Designing a minibinder against the Campylobacter excinuclease ATPase subunit

A surface that mixes charged side chains, aromatic rings and exposed backbone poses a problem of compensation: polar groups that give up water on binding need new partners, while nonpolar groups need a close fit. The site studied here, on the excinuclease ATPase subunit of Campylobacter, combined all of these features across its strands, loops and helical surface.

Target sequence, possibly a single domain: MKKILVLLALIAAVSNAEEFFELSIDEALKSPLASEYILPDVKVEFGNGYKGDIITNAVASRKERGDVGAKKQKCEKAFLDAVNAFQRRVKKEHGSKVVNLVSFLYGKEFSSKTHYQCLYTNKFTVRLKGDIAR

Starting binder, 93 residues: QPPQQYTNEELAVLIRGRDNLTEEEFNNPQVRAVLAELQDPEVREMERRAAEARAREQQGQQAENADGVMPLEEFEELSRALREQLAQRIAQQ

Co-folded model of the target and the binder:
Amino acid sequence: MKKILVLLALIAAVSNAEEFFELSIDEALKSPLASEYILPDVKVEFGNGYKGDIITNAVASRKERGDVGAKKQKCEKAFLDAVNAFQRRVKKEHGSKVVNLVSFLYGKEFSSKTHYQCLYTNKFTVRLKGDIAR
Amino acid sequence: QPPQQYTNEELAVLIRGRDNLTEEEFNNPQVRAVLAELQDPEVREMERRAAEARAREQQGQQAENADGVMPLEEFEELSRALREQLAQRIAQQ
């Protein structure tokens, strides 16, 4: 939906309608959902810093429906799904690992080894930018 | 004035690209007015049909981005195409 567009025009005149969350990567990777998404044979390195050969620079975005009260569960699912997408791309491109994996909401990098960003508007959104290493 | 018609390509750019907006762009009233048009039931049906056509065309061929990962260059081009479409539609307001 952009059903929010009409409603947000009215709400934006009174308050900010969107919420940004910074959530723990370690908590997501240790959550019960992680076993459904994380491929144990594909390494993932969070945050900038890798200087080796890169096959592909890429973006993955994932959204989850839900009420704001479920933010932790929904954000973790979206994050794990996005990480899984990068891991599957490593296998498809015969790369070694995922590197330089950062949050990329609104086209803005958030580089952290410990946290990712999740945005709530009418859905929970996690967007990751990262590289497939040779 | 008749409703602005969309080609399938133009509609795909607006739908796929709207998530690429900056916070300032998302909050711009002129941009929000264009994006509100995408909630029109007739436009939504056009997108559904276009998505089905793309899926059928890609059947039997390897989809490059089936895993939902988009090369950065493609993401940036989609963002540029989106901004061009928005500028055109705002000018037609």

All structures and binding effects described here were computed, and none was measured. In the starting model, the binder loop from Asp67 to Met70 lay along target Val59, Arg62, Ala85 and Arg89, with binder Leu72 and Phe75 extending the interface into helix 4. Each step made one swap in the current lead, the best design up to that point, and was judged against it.

1. D67N altered a binder loop aspartate that formed a salt bridge with target Arg89 and a backbone hydrogen bond with target Arg62. The swap was predicted to be neutral and was not kept. The binder repositioned, and Asn67 lost the salt bridge but made backbone hydrogen bonds with target Arg62 and Arg88. New packing by binder Val69 may have offset the missing charge.

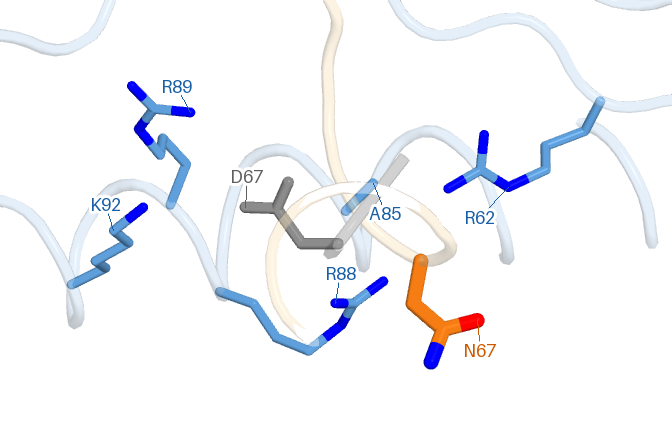
D67N beside target Arg62, Arg88 and Arg89, with the old side chain gray, the new one orange and target residues blue. Dashes in these pictures mark polar contacts in a single prediction; the text follows the consensus of the predictions, so the two can differ.

2. R32K exchanged one basic side chain for another in binder helix 3, where Arg32 had no lasting contact with the target. The design scored level with the starting binder, which remained the lead. Lys32 found no partner either, so the interface probably had little to respond to.

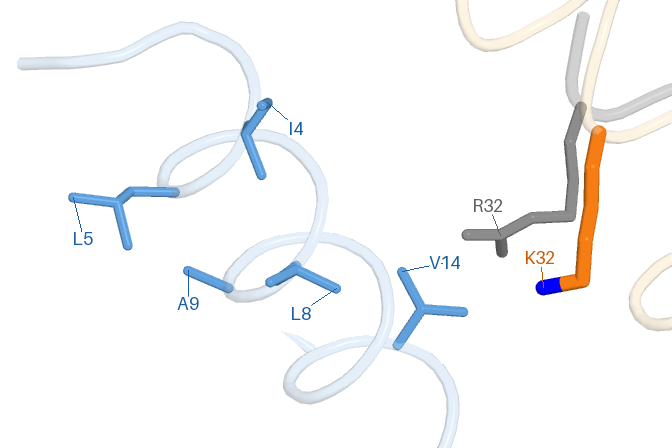
R32K with target Ile4, Leu5, Leu8, Ala9 and Val14.

3. A63G removed the methyl group from a binder loop alanine that did not consistently touch the target. The modelled interface improved greatly, and this design became the current lead. Gly63 only grazed target Lys92, but the binder settled differently: its Arg18 met target Tyr106, its Phe26 met Lys108, and its Arg32 paired with Glu18. Binder Asp19 let go of target Lys63 and Arg127. Glycine permits backbone angles that alanine disfavors, which may have allowed this rearrangement.

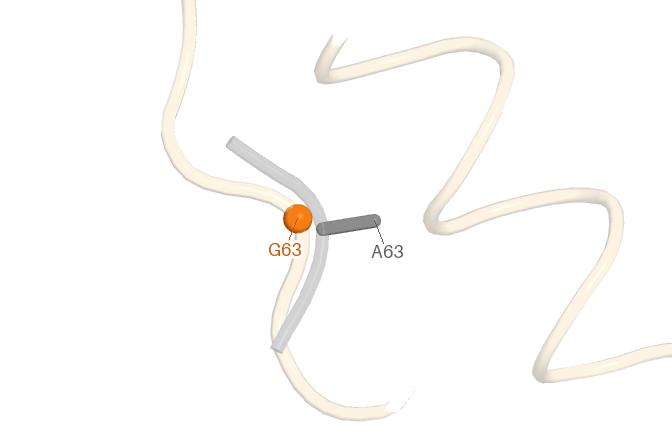
A63G, with no target residue near enough to be drawn.

4. D67R reversed the charge of binder Asp67, which still engaged target Arg62 and Arg89. The variant scored far below the current lead and was discarded. Arg67 made backbone hydrogen bonds with target Arg62 and Arg88 but no salt bridge, and the binder moved, losing the contacts its Arg18, Phe26 and Arg32 had just gained. Since asparagine had been tolerated earlier, the likely trouble was a long, positive side chain among target arginines.

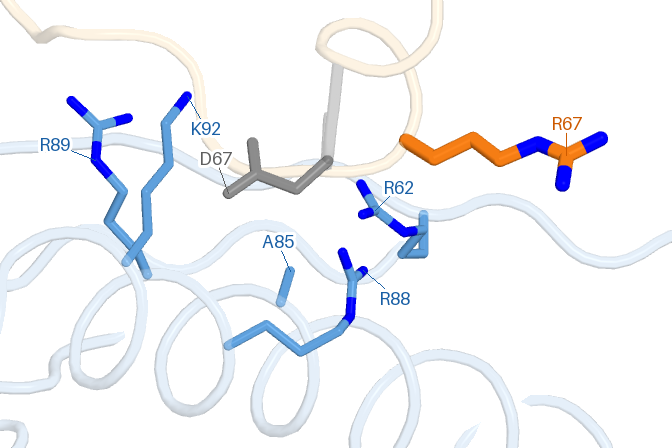
D67R among target Arg62, Arg88, Arg89 and Lys92.

5. V43D placed an acid in binder helix 3, where Val43 had rested against target Lys63. The swap was predicted to be beneficial and was carried forward with A63G. Asp43 preserved that packing, formed salt bridges with target Lys63 and Arg127, and hydrogen-bonded to Ser61. A carboxylate apparently suited this polar, basic patch well enough to outweigh some contacts lost by binder Arg32 and Gln39.

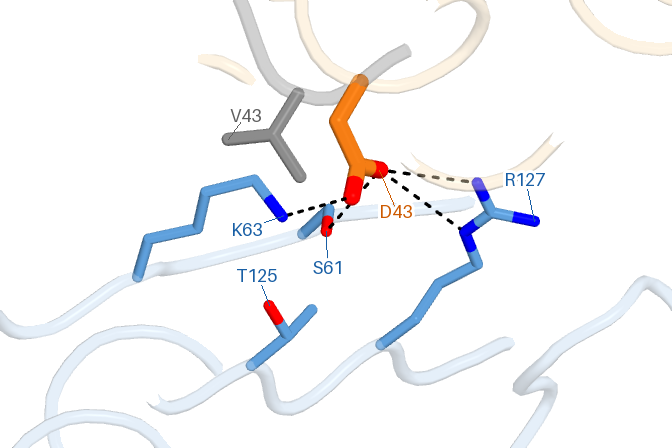
V43D with target Ser61, Lys63, Thr125 and Arg127.

6. D43E lengthened by one methylene the binder acid that engaged target Ser61, Lys63 and Arg127. The modelled interface deteriorated sharply, so aspartate stayed. Glu43 still reached Ser61 and Arg127 and lay against Lys63, but neither it nor binder Asp40 formed a salt bridge with that lysine. The longer side chain probably put the charge out of register.

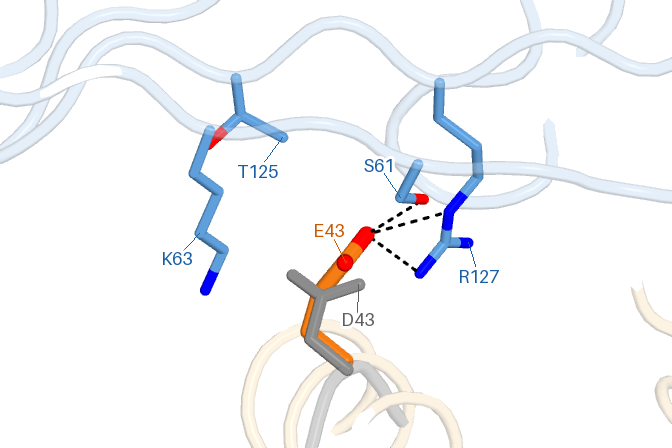
D43E near target Ser61, Lys63 and Arg127, with the old binder laid onto the new pose.

7. E23D shortened a glutamate in binder helix 2 that formed a salt bridge with target Lys108. The change was predicted to be harmless, but offered no gain and was not adopted. Asp23 kept the bridge, perhaps because the flexible lysine could reach an acid of either length.

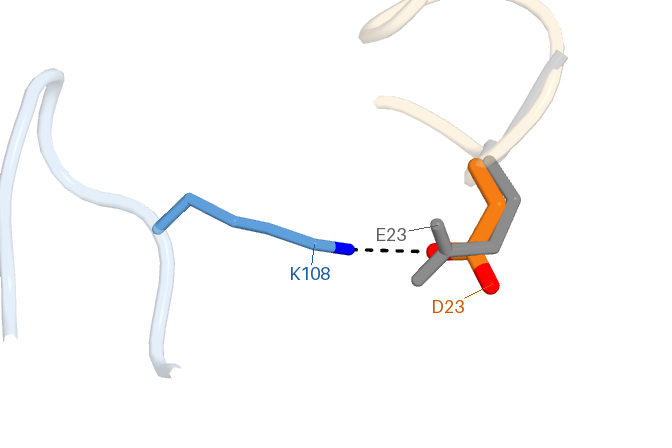
E23D beside target Lys108, with the old binder superimposed on the new pose.

8. E57M replaced a glutamate in binder helix 3 that had no regular partner on the target. By the score the designs were equivalent, and the lead was unchanged. Met57 also stayed unengaged, suggesting that this position contributed little to the interface.

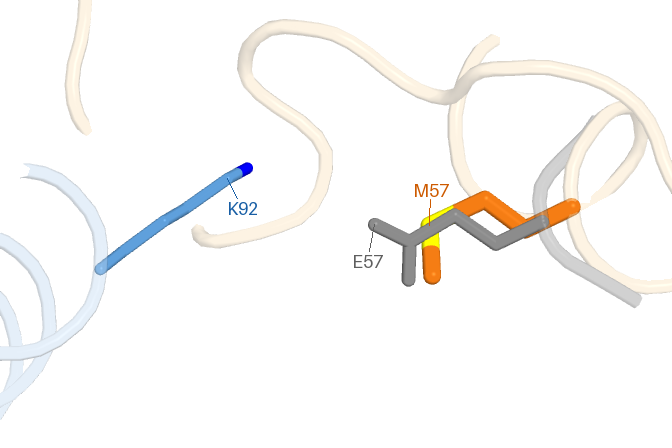
E57M with target Lys92.

9. R32I put a branched hydrocarbon in place of binder Arg32, which by now formed a salt bridge with target Glu19. The predicted effect was neutral, and arginine was retained. Ile32 lost the bridge and merely brushed target Tyr106, so that ion pair appeared dispensable.

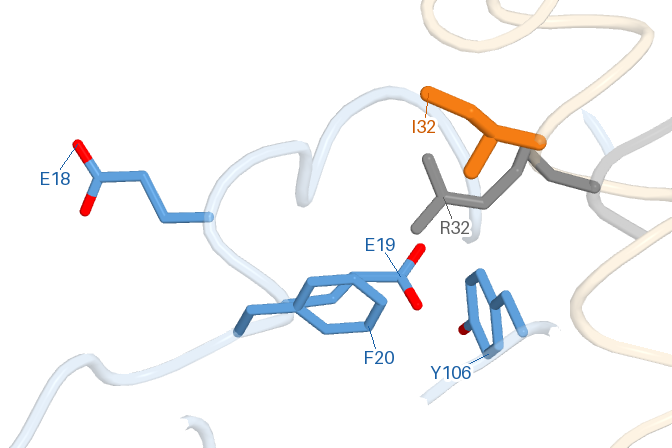
R32I near target Glu18, Glu19, Phe20 and Tyr106.

10. F26E introduced an acid in binder helix 2, where the Phe26 ring lay against target Tyr106 and Lys108. The swap was predicted to be strongly deleterious and was dropped. Glu26 touched Lys108 and formed a salt bridge with it, but lost Tyr106, while binder Glu23 lost its own bridge to that lysine. The design seemed to have sacrificed aromatic packing just to trade one ion pair for another.

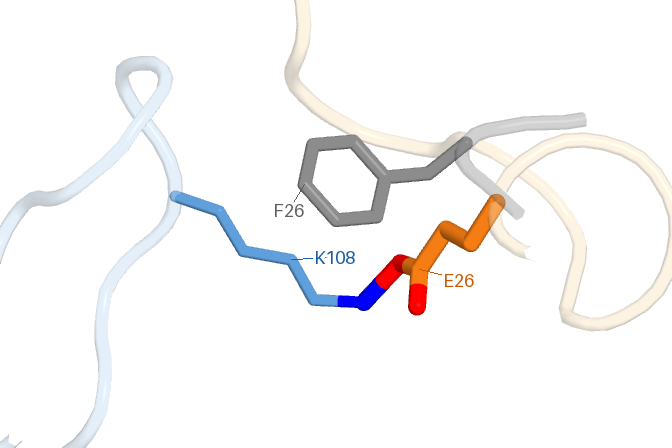
F26E beside target Lys108, with the old binder overlaid on the new pose.

11. F26L substituted an aliphatic side chain for the same binder ring, which contacted target Tyr106 and Lys108. This variant was inferior by the score and was set aside. Leu26 held on to Lys108 but no longer reached Tyr106. Hydrophobicity alone was apparently insufficient without the ring's reach and flat face.

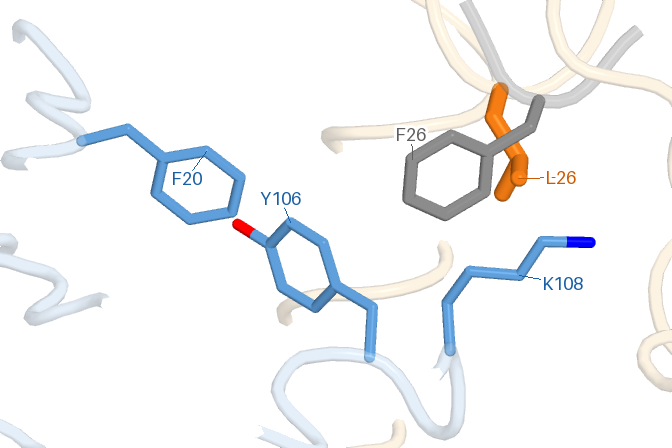
F26L with target Phe20, Tyr106 and Lys108.

12. E42D shortened the glutamate in binder helix 3 that paired with target Arg127. The design scored below the current lead and was not kept. Asp42 made only glancing contact with Arg127, and binder Arg18 came away from target Tyr106. The shorter acid probably could not span the distance needed for a salt bridge.

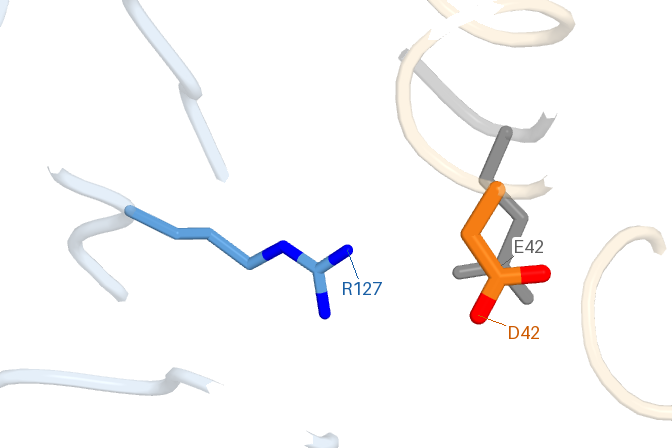
E42D beside target Arg127.

13. G68E added a side chain to a binder loop glycine that made a backbone hydrogen bond with target Arg62. The swap was predicted to be harmful, and glycine stayed. Glu68 kept that bond, gained a salt bridge with Arg62 and touched target Ala85, but sat near the negative target Asp81. Its binder neighbors Asp67 and Val69 lost backbone hydrogen bonds, so repulsion and loop distortion may have outweighed the gains.

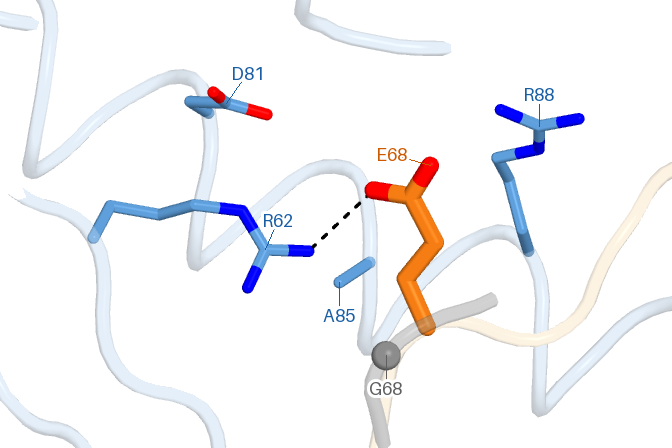
G68E among target Arg62, Asp81, Ala85 and Arg88.

14. E42F replaced binder Glu42, a salt-bridge partner of target Arg127, with an aromatic residue. The result was far inferior by the score and was rejected. Phe42 scarcely met Arg127, and binder Arg18 and Gln39 lost interactions with target Tyr106. Rings can stack against arginine, but this one apparently offered no substitute for the ion pair.

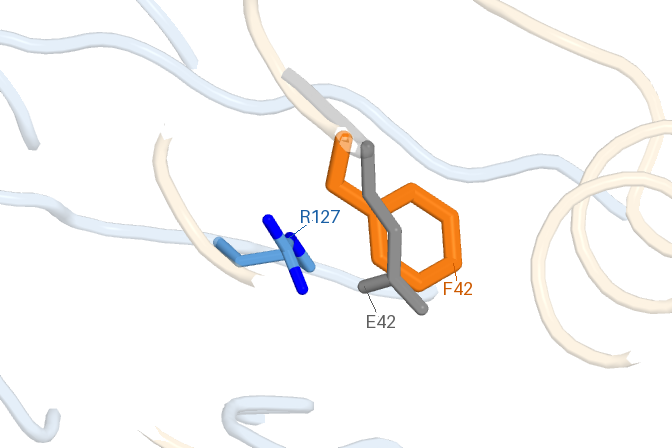
E42F beside target Arg127, with the old binder laid onto the new pose.

15. E23M removed the charge through which binder Glu23 paired with target Lys108. The design scored about even with the current lead, which was retained. Met23 lay against the lysine instead, suggesting that nonpolar contact could replace the bridge or that the bridge mattered little.

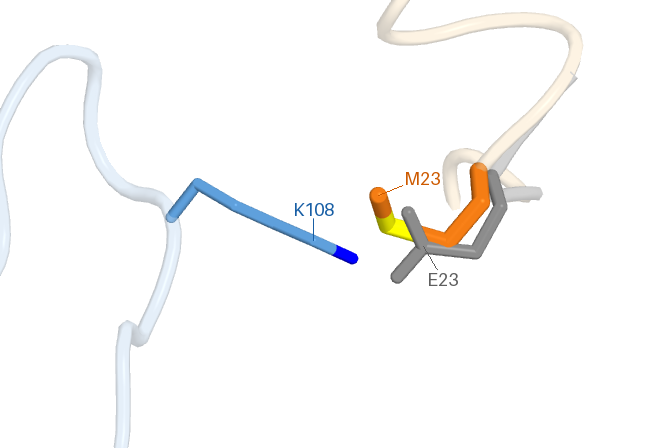
E23M near target Lys108, with the old binder superimposed on the new pose.

16. F26K put a positive side chain where binder Phe26 leaned on target Tyr106 and Lys108. The modelled interface deteriorated, and phenylalanine was kept. Lys26 had no persistent partner, binder Glu23 lost its bridge to Lys108, and binder Arg18 and Leu35 left Tyr106. Loss of the ring's contact with Tyr106, shared by the glutamate and leucine variants, was the likeliest common cause.

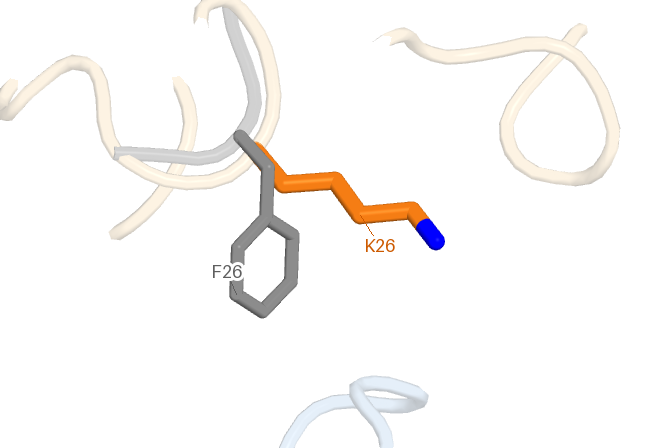
F26K, with the old binder overlaid on the new pose and no target residue close enough to draw.

17. D67Y installed a bulky ring at binder Asp67, which bonded to target Arg62 and Arg89. The swap was predicted to be very harmful and was discarded. The binder shifted, leaving Tyr67 in only marginal contact with Arg62, without the backbone bond or salt bridge. Together with the asparagine and arginine results, obtained in earlier leads, this suggested a need for a compact polar residue.

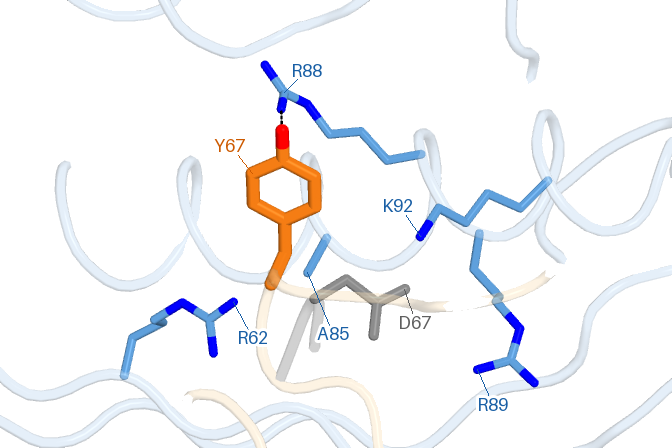
D67Y with target Arg62, Ala85, Arg88 and Arg89.

18. E42W placed the largest aromatic side chain where binder Glu42 paired with target Arg127. The variant scored far below the current lead and went no further. Trp42 did rest against target Tyr106 and Arg127, but the salt bridge vanished, as did contacts made by binder Arg18 and Gln39. Added packing apparently could not replace an acid of sufficient reach.

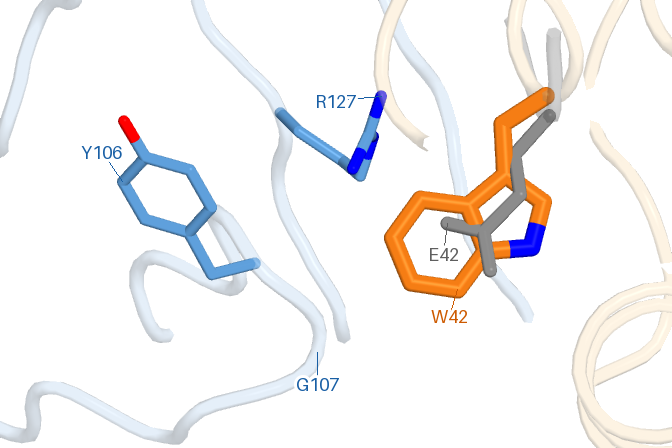
E42W beside target Tyr106, Gly107 and Arg127.

19. R32E reversed the charge of binder Arg32, the partner of target Glu19. The modelled interface deteriorated greatly, and the swap was rejected. Glu32 only skimmed target Asn122, and the binder moved, its Phe26 and Gln39 losing their packing against target Tyr106. Because isoleucine had been tolerated, the missing bridge was an unlikely explanation. Repulsion from target Glu18 and Glu19 was plausible, although the contacts did not establish it.

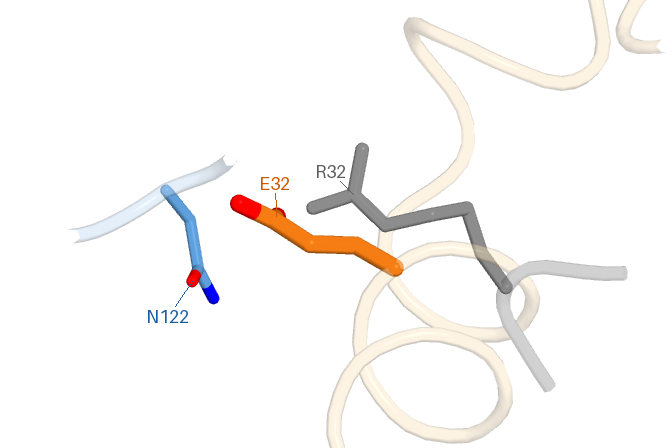
R32E near target Asn122, with the old binder laid onto the new pose.

The best design overall carried A63G/V43D. It scored far above the starting binder, and its interface was predicted with confidence.

Final binder sequence: QPPQQYTNEELAVLIRGRDNLTEEEFNNPQVRAVLAELQDPEDREMERRAAEARAREQQGQQGENADGVMPLEEFEELSRALREQLAQRIAQQ

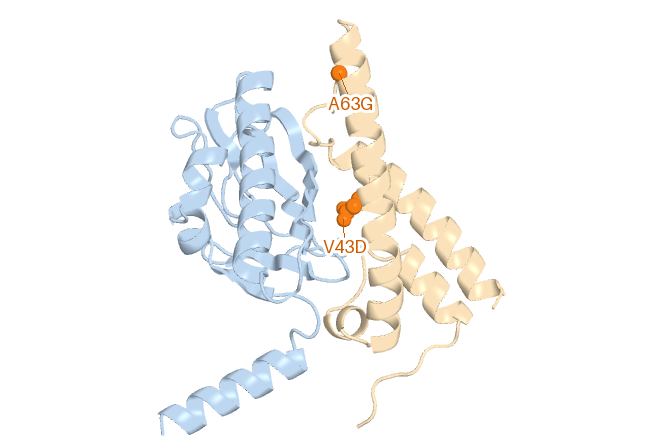
The final complex, with the target pale blue, the binder pale orange and the changes A63G/V43D marked by orange spheres.

The predictions favored a binder that met target Lys63 and Arg127 with acids of particular lengths, aspartate at position 43 and glutamate at 42, and that set Phe26 against target Tyr106 and Lys108. In the binder loop they favored glycine at 63 and 68 and a compact polar residue at 67. Binder Val69, Met70, Leu72 and Phe75 supplied packing or backbone hydrogen bonds in both the starting and final models, but were never varied. Binder positions 23, 32 and 57 allowed some latitude, except for an acid at 32. The changes to avoid, by these predictions, were altered acid lengths at 42 and 43, rings at 42, bulk at 67, and new salt bridges that came at the cost of aromatic packing or the loop's backbone hydrogen bonds.